Student: What surface does this antibody Fv cover on its target, a cation transporter from Candidatus Woesearchaeota archaeon, or possibly one domain of it?

Target sequence: MKKVNIKIKGMHCPSCEILIQDILEETEGVKKAKVSLKTNSAEIEFDEKEVQLDYLKSLIRQEGYKIE

Starting design: VH: EVQLVESGAEVKKPGASVKVSCKASGYTFTSKSIHWVRQAPGQRLEWMGWINPDDGRTKYSQKFQDRVTITRDTSASTAYMELSSLRSEDTAIYYCARFARIYSPSSGGGGSSYTSYWGQGTLVTVSS VL: QSALTQPASVSGSPGQSITISCTGTSSEVRLSTRISWFQQHPGKAPKLMLYDGYNRASGVSSRFSGSKSGNTASLTISGLQAEDEADYYCSSLNAILGRVFGGGTKLTVL

Backbone model:
């Protein structure tokens, strides 16, 4: 299990948190995703054997958000 | 293997409430969202709402928000959907569903697959 | 509008190709990467056929393909078979509205 915090630019409403959280959590290997508009970030706990961080970032980028 | 098993069929009178259960197995219940979708006879699928079982946060469709409550019991790995003030139009099959995205880098091109898991459906009949 | 628009029915003969359309707003279709298609046989729960617009779900025949042009997403079924006779629903994941379904299209194989 690996736990990371990533910064997400472009979140402007509470529905953005819910959308990103749902997309991440539906991914096998993701144990937990907590997305915060207040801190412009996502905290993701995932199994590195099942999924890679770069893939999870790509899901977020596909929705039009930027990661830094 | 992932399974979603719903409670049995119900017959209700107008004005009553119904509570449908969805017991999950084969995965970590708290880590995956549960969606509720209904389908009246001959009608479209209608999304009713969603729950994150870990923190209990919900989002409801605008159509149902005044009458639907989605909850969970994490110790029982079970989600619930309660619909109040029933009308004959609420006669439908009620499904719980979970979606799954599987990262698979060895397959090349994009490296993922996606699927859905559905309960067997619960028929709720509202008759006067 | 919170629902995606599909034709009520389409039909085709065995071996032919058919296309089912799904039209919505720019945020539901043109700008969305989360378009899915479901097949539903009578009395059964829906089955995911396509996801993310173009990708086939596991075990789905290459006869099923997806495309998108403007505000319209399309499901194409080639080499129609009797077993393809079912209801087909498009769906879009929307941050504001949640999961939105189309009205469904009944496919008849004649």
């Amino acid at each position: 299990m690996k736990k990371v915090n990533i910064k997400i630019k472009g979140m402007h409403c509470p529905s953005c948190e819910i959308l990103i959280q749902d997309i991440l959590e539906e991914t096998e290997g993701v144990k937990k995703a907590k997305v915060s508009l207040k801190t412009n970030s996502a905290e993701i706990e995932f199994d590195e054997k099942e999924v890679q961080l770069d893939y999870l970032k790509s899901l977020i980028r596909q929705e039009g958000y930027k990661i830094e | 293997e992932v399974q979603l098993v719903e409670s049995g069929a119900e017959v209700k009178k107008p004005g009553a409430s119904v509570k449908v259960s969805c017991k999950a197995s084969g995965y970590t219940f708290t880590s995956k969202s549960i969606h509720w979708v209904r389908q009246a006879p001959g009608q479209r699928l209608e999304w009713m709402g969603w729950i994150n079982p870990d923190d209990g946060r919900t989002k409801y469709s605008q159509k149902f928000q005044d009458r639907v409550t989605i909850t969970r019991d994490t110790s029982a790995s079970t989600a619930y959907m309660e619909l109040s003030s029933l009308r004959s139009e609420d006669t439908a099959i009620y499904y719980c569903a979970r979606f799954a995205r599987i990262y698979s880098p060895s397959s090349g091109g994009g490296g993922s697959s996606y699927t859905s898991y559905w309960g067997q459906g619960t028929l709720v009949t509202v008759s006067s | 509008q919170s629902a995606l628009t599909q034709p009520a029915s389409v039909s085709g003969s065995p071996g032919q190709s058919i296309t089912i359309s799904c039209t919505g707003t720019s945020s539901e279709v043109r700008l969305s990467t989360r378009i899915s298609w479901f097949q539903q046989h009578p009395g059964k729960a829906p089955k995911l056929m396509l996801y993310d617009g173009y990708n086939r779900a596991s075990g789905v025949s290459s006869r099923f393909s997806g495309s998108k042009s403007g505000n319209t997403a399309s499901l194409t079924i080639s080499g129609l078979q009797a077993e393809d006779e079912a209801d087909y629903y498009c769906s879009s994941l929307n941050a504001i509205l949640g999961r939105v379904f189309g009205g469904g299209t009944k496919l008849t194989v004649l």

Tutor: It covers two helices and neighbouring loops, where acidic residues such as E25, E26, E28 and E63 surround the nonpolar L19 and L59. Every structure and effect on binding here comes from computation, not experiment. Binder residues carry VH or VL, numbered sequentially along each chain; other residues are the target's.

Student: Round 1 tries VH S31H + VH R98Y + VH Y103L. The serine grazes V30 and K31, the arginine forms a salt bridge with E28, and the tyrosine lies against V51, Q52 and Y55, hydrogen-bonding to Q52. What happens?

Tutor: The predicted effect is negative, so the start remains the incumbent, our best design so far. The variant has no reliable placement on the target. Removing a charge pair and an aromatic contact could both hurt, but their effects cannot be separated.

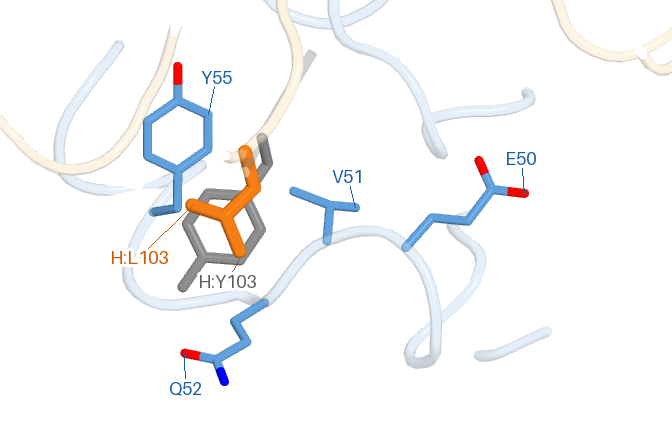
VH Y103L near target E50, V51, Q52 and Y55, with the old side chain gray, the new one orange and target residues blue. In every panel, a dashed line is a polar contact in that particular model; the text follows the consensus of the predictions, so the two can differ.

Student: Round 2 is VH A100S + VL L31A. The alanine, in CDR-H3, rests against E28; the leucine makes no lasting target contact.

Tutor: The modelled interface improves, and both substitutions are kept. VH S100 adds a hydrogen bond to E28, while VL A31 stays out of contact. Elsewhere, VH K32 gains contacts with E26 and the T27 backbone, and salt bridges from VH D54 and VH R101 disappear. Neither substitution can take sole credit.

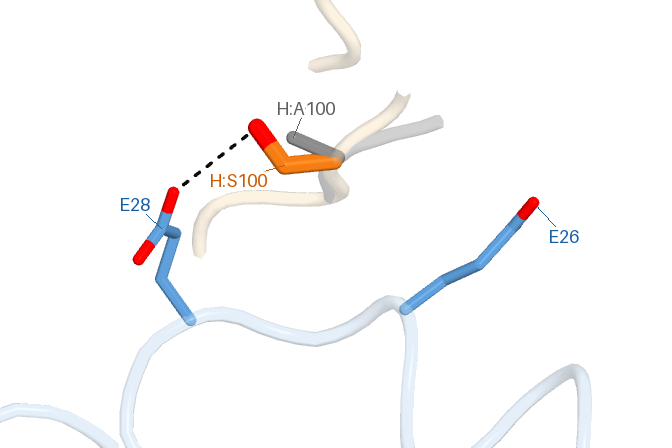
VH A100S beside target E26 and E28.

Student: What about VL T33R in round 3? In the incumbent, this CDR-L1 threonine has no stable partner.

Tutor: It is a poorer predicted binder and is dropped. The arginine reaches E63 and the Q62 backbone, so the new contacts don't explain the loss. Crowding of positive charge beside VL R34 is one possibility.

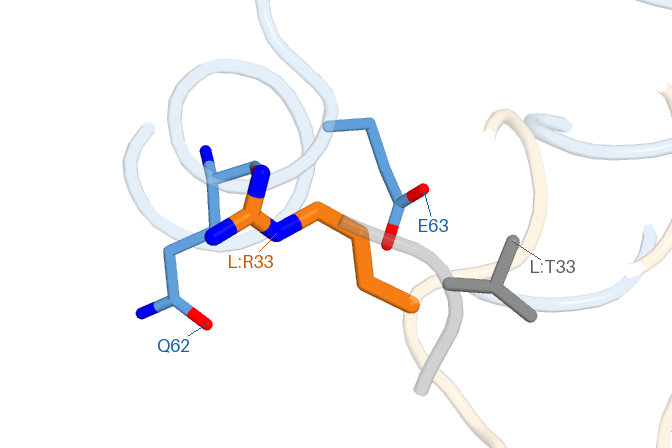
VL T33R beside target Q62 and E63.

Student: Round 4 combines VH S33A + VL T33R + VL R34Y. The serine and threonine lack steady contacts; the arginine pairs with E63 and hydrogen-bonds to Q62 and the L59 backbone.

Tutor: The modelled interaction gets stronger, making this the incumbent. VL R33 takes over the E63 salt bridge and contacts Q62. VL Y34 lies against I23 and hydrogen-bonds to E63, while VH A33 remains out of contact. Tyrosine plausibly suits this mixed nonpolar and acidic patch. Since VL T33R was unfavorable alone, its context seems to matter.

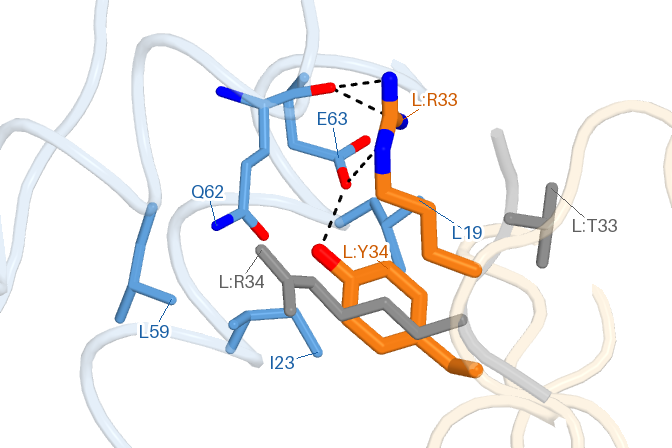
VL R34Y and VL T33R among target L19, I23, L59, Q62 and E63.

Student: Round 5 is VH R57D + VH S100P. The arginine, in CDR-H2, pairs with E25, and the serine hydrogen-bonds to E28.

Tutor: The pair is predicted to be severely damaging and is rejected. No dependable binding arrangement emerges. Aspartate could repel E25, and proline removes the hydroxyl while constraining CDR-H3; either might be responsible.

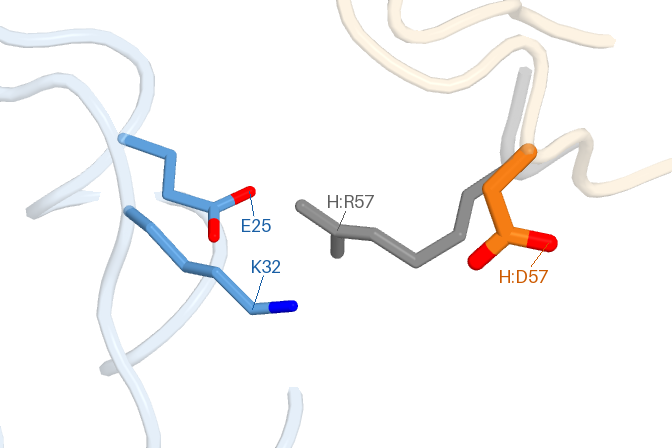
VH R57D near target E25 and K32, with the variant laid onto the earlier design's pose.

Student: How does round 6 fare, with VH Y114D + VL Y34R + VL A95G? The VH tyrosine hydrogen-bonds to E26, the VL tyrosine meets I23 and E63, and the alanine touches S15, I18 and L19.

Tutor: The combination is predicted to be tolerated, with little change, so the incumbent stands. VH D114 loses contact and VL G95 only brushes its neighbours. However, VH R101 pairs with E26, and VL R34 replaces VL R33 as the salt-bridge partner of E63. Gains and losses may cancel.

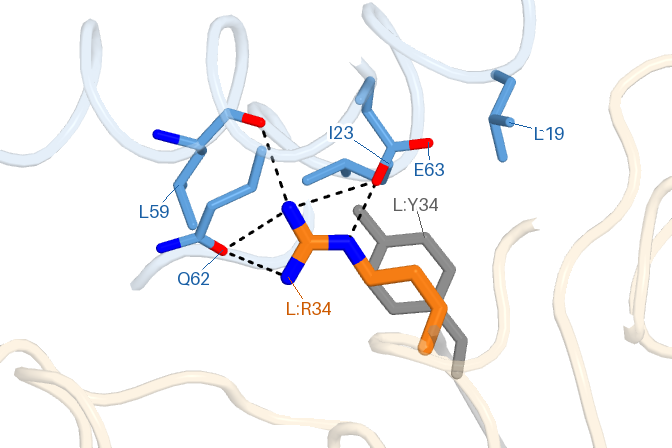
VL Y34R among target L19, I23, L59, Q62 and E63.

Student: Round 7 brings VH R101Y + VL L93I. The arginine touches L59, and its backbone hydrogen-bonds to those of E26 and E28. The leucine, in CDR-L3, sits against L19.

Tutor: The modelled interface deteriorates sharply, and neither is kept. The backbone bonds and L19 contact survive, but VH Y101 no longer reaches L59, and VH Y114 loses its packing with E26. Removing a positive charge near this acidic loop may be costly, though the isoleucine could contribute.

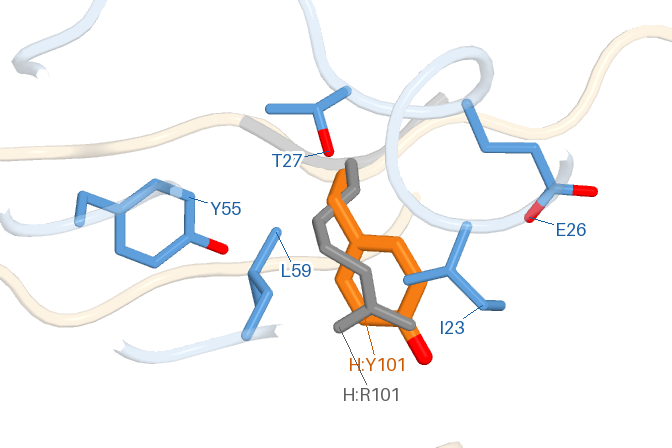
VH R101Y near target I23, E26, T27, Y55 and L59.

Student: And VL L93R alone in round 8, replacing that leucine against L19?

Tutor: The predicted effect is about neutral, leaving the incumbent in place. The arginine meets I23 and pairs with E26, as does VH R101. Meanwhile, VH Y114 loses its hydrogen bond to E26 and VL R33 its salt bridge to E63. It looks like an even exchange.

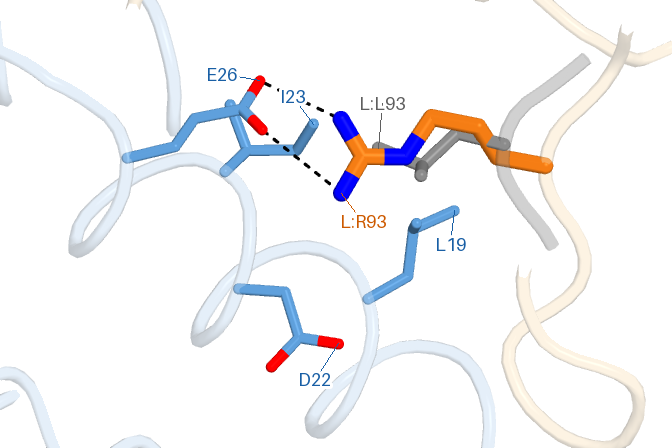
VL L93R near target L19, D22, I23 and E26.

Student: Round 9 is VH K32H + VH F99Y + VL Y34N. The CDR-H1 lysine hydrogen-bonds to the backbones of E25, T27 and V30. The phenylalanine skims E26, and the tyrosine contacts I23 and E63.

Tutor: This is a much poorer predicted binder, so it is discarded. VH H32 bonds to E28 instead of those backbones, VH Y99 still only skims E26, and VL N34 hardly reaches E63. VL R33 also loses its salt bridge. Weakening both the loop and helix contacts probably accounts for the drop.

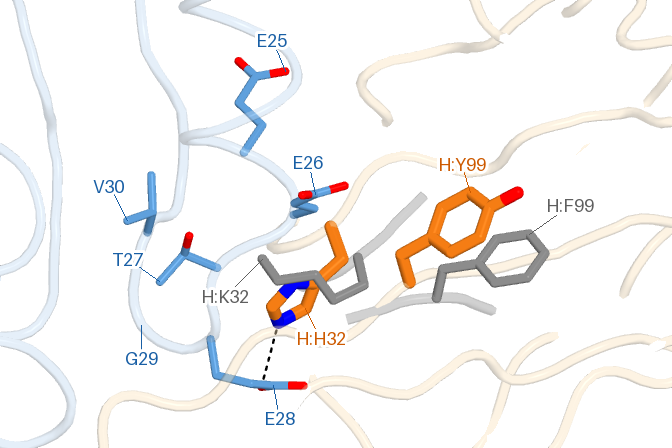
VH K32H and VH F99Y along target E25, E26, T27, E28, G29 and V30.

Student: In round 10, VH K59Y replaces a CDR-H2 lysine that forms a salt bridge with D22.

Tutor: The modelled interaction gets far weaker, and the lysine stays. Tyrosine settles against I18, but the D22 pairing is gone, along with the VL R33 salt bridge and VL A95's packing with I18 and L19. A ring apparently cannot replace positive charge here.

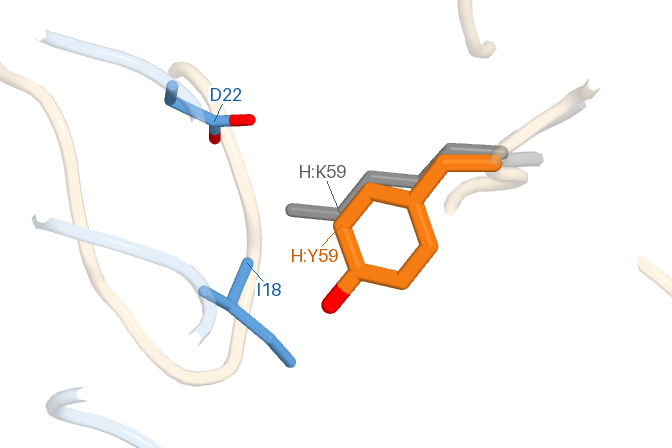
VH K59Y beside target I18 and D22.

Student: Round 11 tries VH D54Y. This CDR-H2 aspartate makes only glancing contact with K31.

Tutor: It is predicted to be damaging and is not kept. Tyrosine lies against the target's K31 and K32 and hydrogen-bonds to E45, but VH K32 loses its bonds to the E25 and V30 backbones. Extra contact at the edge may disturb more valuable ones nearby.

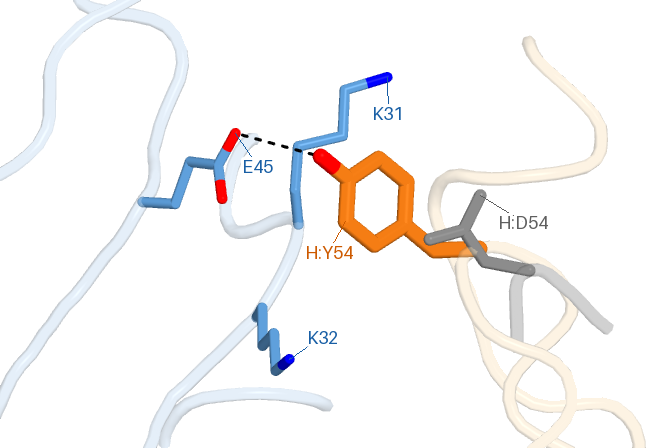
VH D54Y near target K31, K32 and E45.

Student: What does VH K32N do in round 12? That is the lysine bonded to the E25, T27 and V30 backbones.

Tutor: The predicted effect is negative, so the incumbent holds. Asparagine bonds only to the E26 backbone. Lysine's reach and charged tip probably suit the backbone carbonyls where this helix ends, which would also fit the histidine variant.

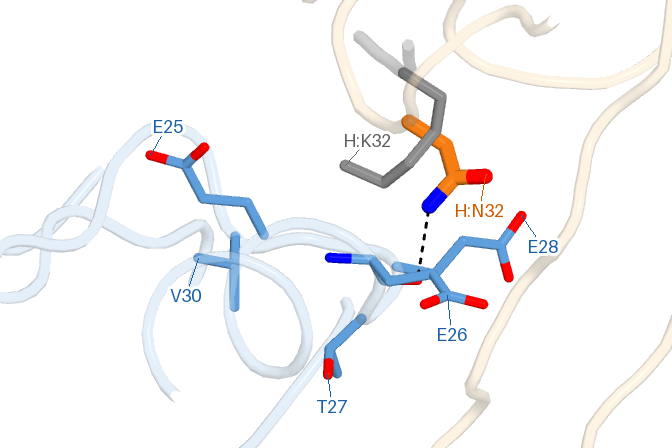
VH K32N beside target E25, E26, T27, E28 and V30.

Student: Round 13 is VH S100A, reverting the serine that touches and hydrogen-bonds to E28.

Tutor: The reversion is predicted to be tolerated, with essentially no change, and the incumbent keeps serine. Alanine still rests against E28, so the hydrogen bond seems to add little in this background.

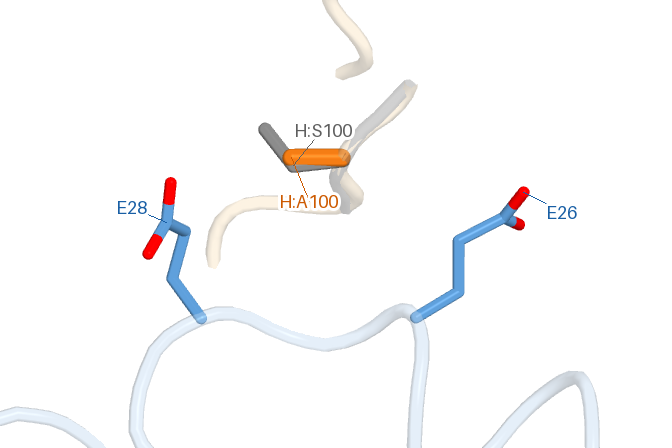
VH S100A beside target E26 and E28.

Student: Round 14 takes VL A95G by itself. The alanine sits against S15, I18 and L19.

Tutor: It is predicted to be advantageous and joins the incumbent. Glycine only brushes those residues and D22, so the contacts don't explain the gain. CDR-L3 may benefit from more room or backbone freedom.

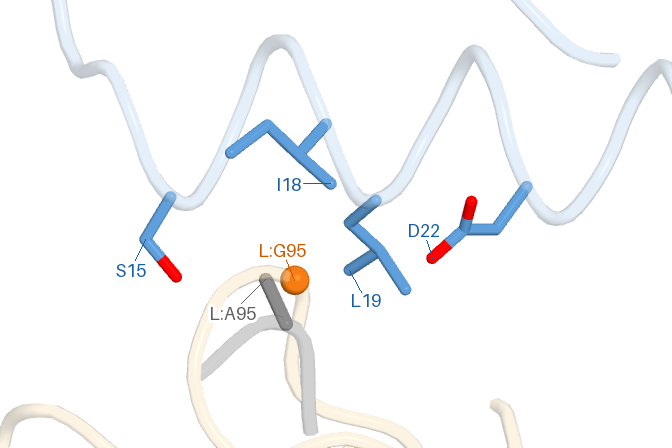
VL A95G near target S15, I18, L19 and D22.

Student: Round 15 is VH G111P + VL R33T + VL L93E. The glycine grazes Y55, the arginine bonds to the Q62 backbone and pairs with E63, and the leucine now lightly touches L19, I23 and E26.

Tutor: The modelled interface deteriorates, and all are rejected. VH P111 has no lasting contact, VL T33 scarcely reaches Q62 and E63, and VL E93 meets I23 but sits close to the like-charged E26. Lost attraction and added repulsion are plausible causes, though neither is isolated.

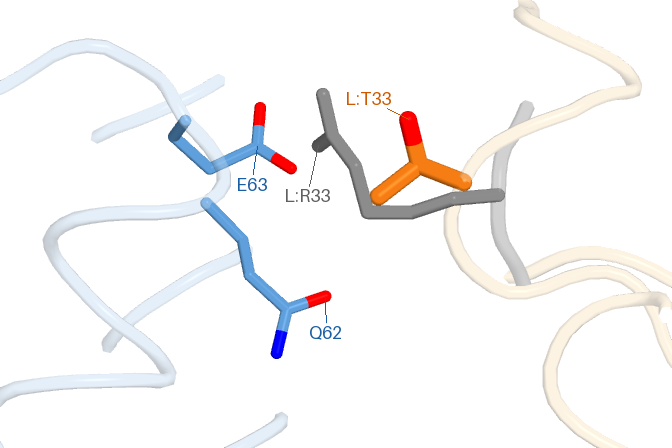
VL R33T beside target Q62 and E63.

Student: Which design comes out best overall?

Tutor: The one from round 14, carrying VH S33A + VH A100S + VL L31A + VL T33R + VL R34Y + VL A95G. It is a far better predicted binder than the start, with a confidently modelled interface.

Final design: VH: EVQLVESGAEVKKPGASVKVSCKASGYTFTSKAIHWVRQAPGQRLEWMGWINPDDGRTKYSQKFQDRVTITRDTSASTAYMELSSLRSEDTAIYYCARFSRIYSPSSGGGGSSYTSYWGQGTLVTVSS VL: QSALTQPASVSGSPGQSITISCTGTSSEVRASRYISWFQQHPGKAPKLMLYDGYNRASGVSSRFSGSKSGNTASLTISGLQAEDEADYYCSSLNGILGRVFGGGTKLTVL

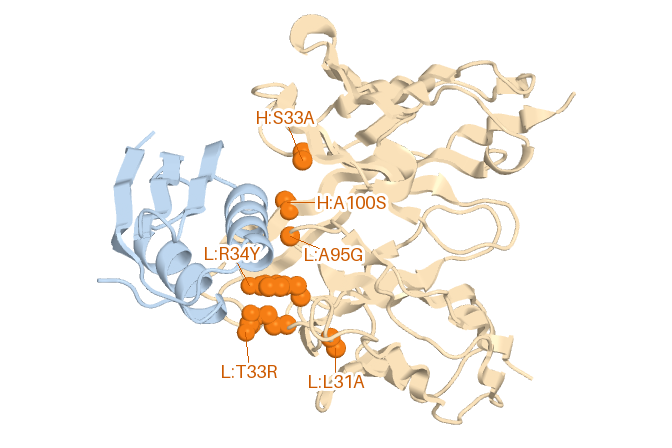
The whole final complex, with the target pale blue, the binder pale orange and side chains that differ from the start as orange spheres.

Student: So what does this target want from a binder?

Tutor: The predictions favor long, positive side chains along its acidic face. Single substitutions support lysine at VH 32, against the loop backbone, and at VH 59, opposite D22. The best model also pairs VH R57 with E25, VH R98 with E28, VL R99 with E26 and VL R33 with E63, while VH R101 binds backbone to backbone. These assignments are less certain because their individual contributions are not isolated in the best design.

Tyrosines cover the mixed patches: VH Y103 at V51, Q52 and Y55, and VL Y34 at L19, I23 and E63. Glycine is favored at VL 95, and serine or alanine serves at VH 100.

The predictions argue against replacing those lysines with neutral residues, putting tyrosine at VH 54 and, more tentatively, placing acids opposite E25 or E26. Nor do they reward positive charge everywhere: an added arginine can be neutral or unfavorable, so each new contact must be weighed against those it displaces.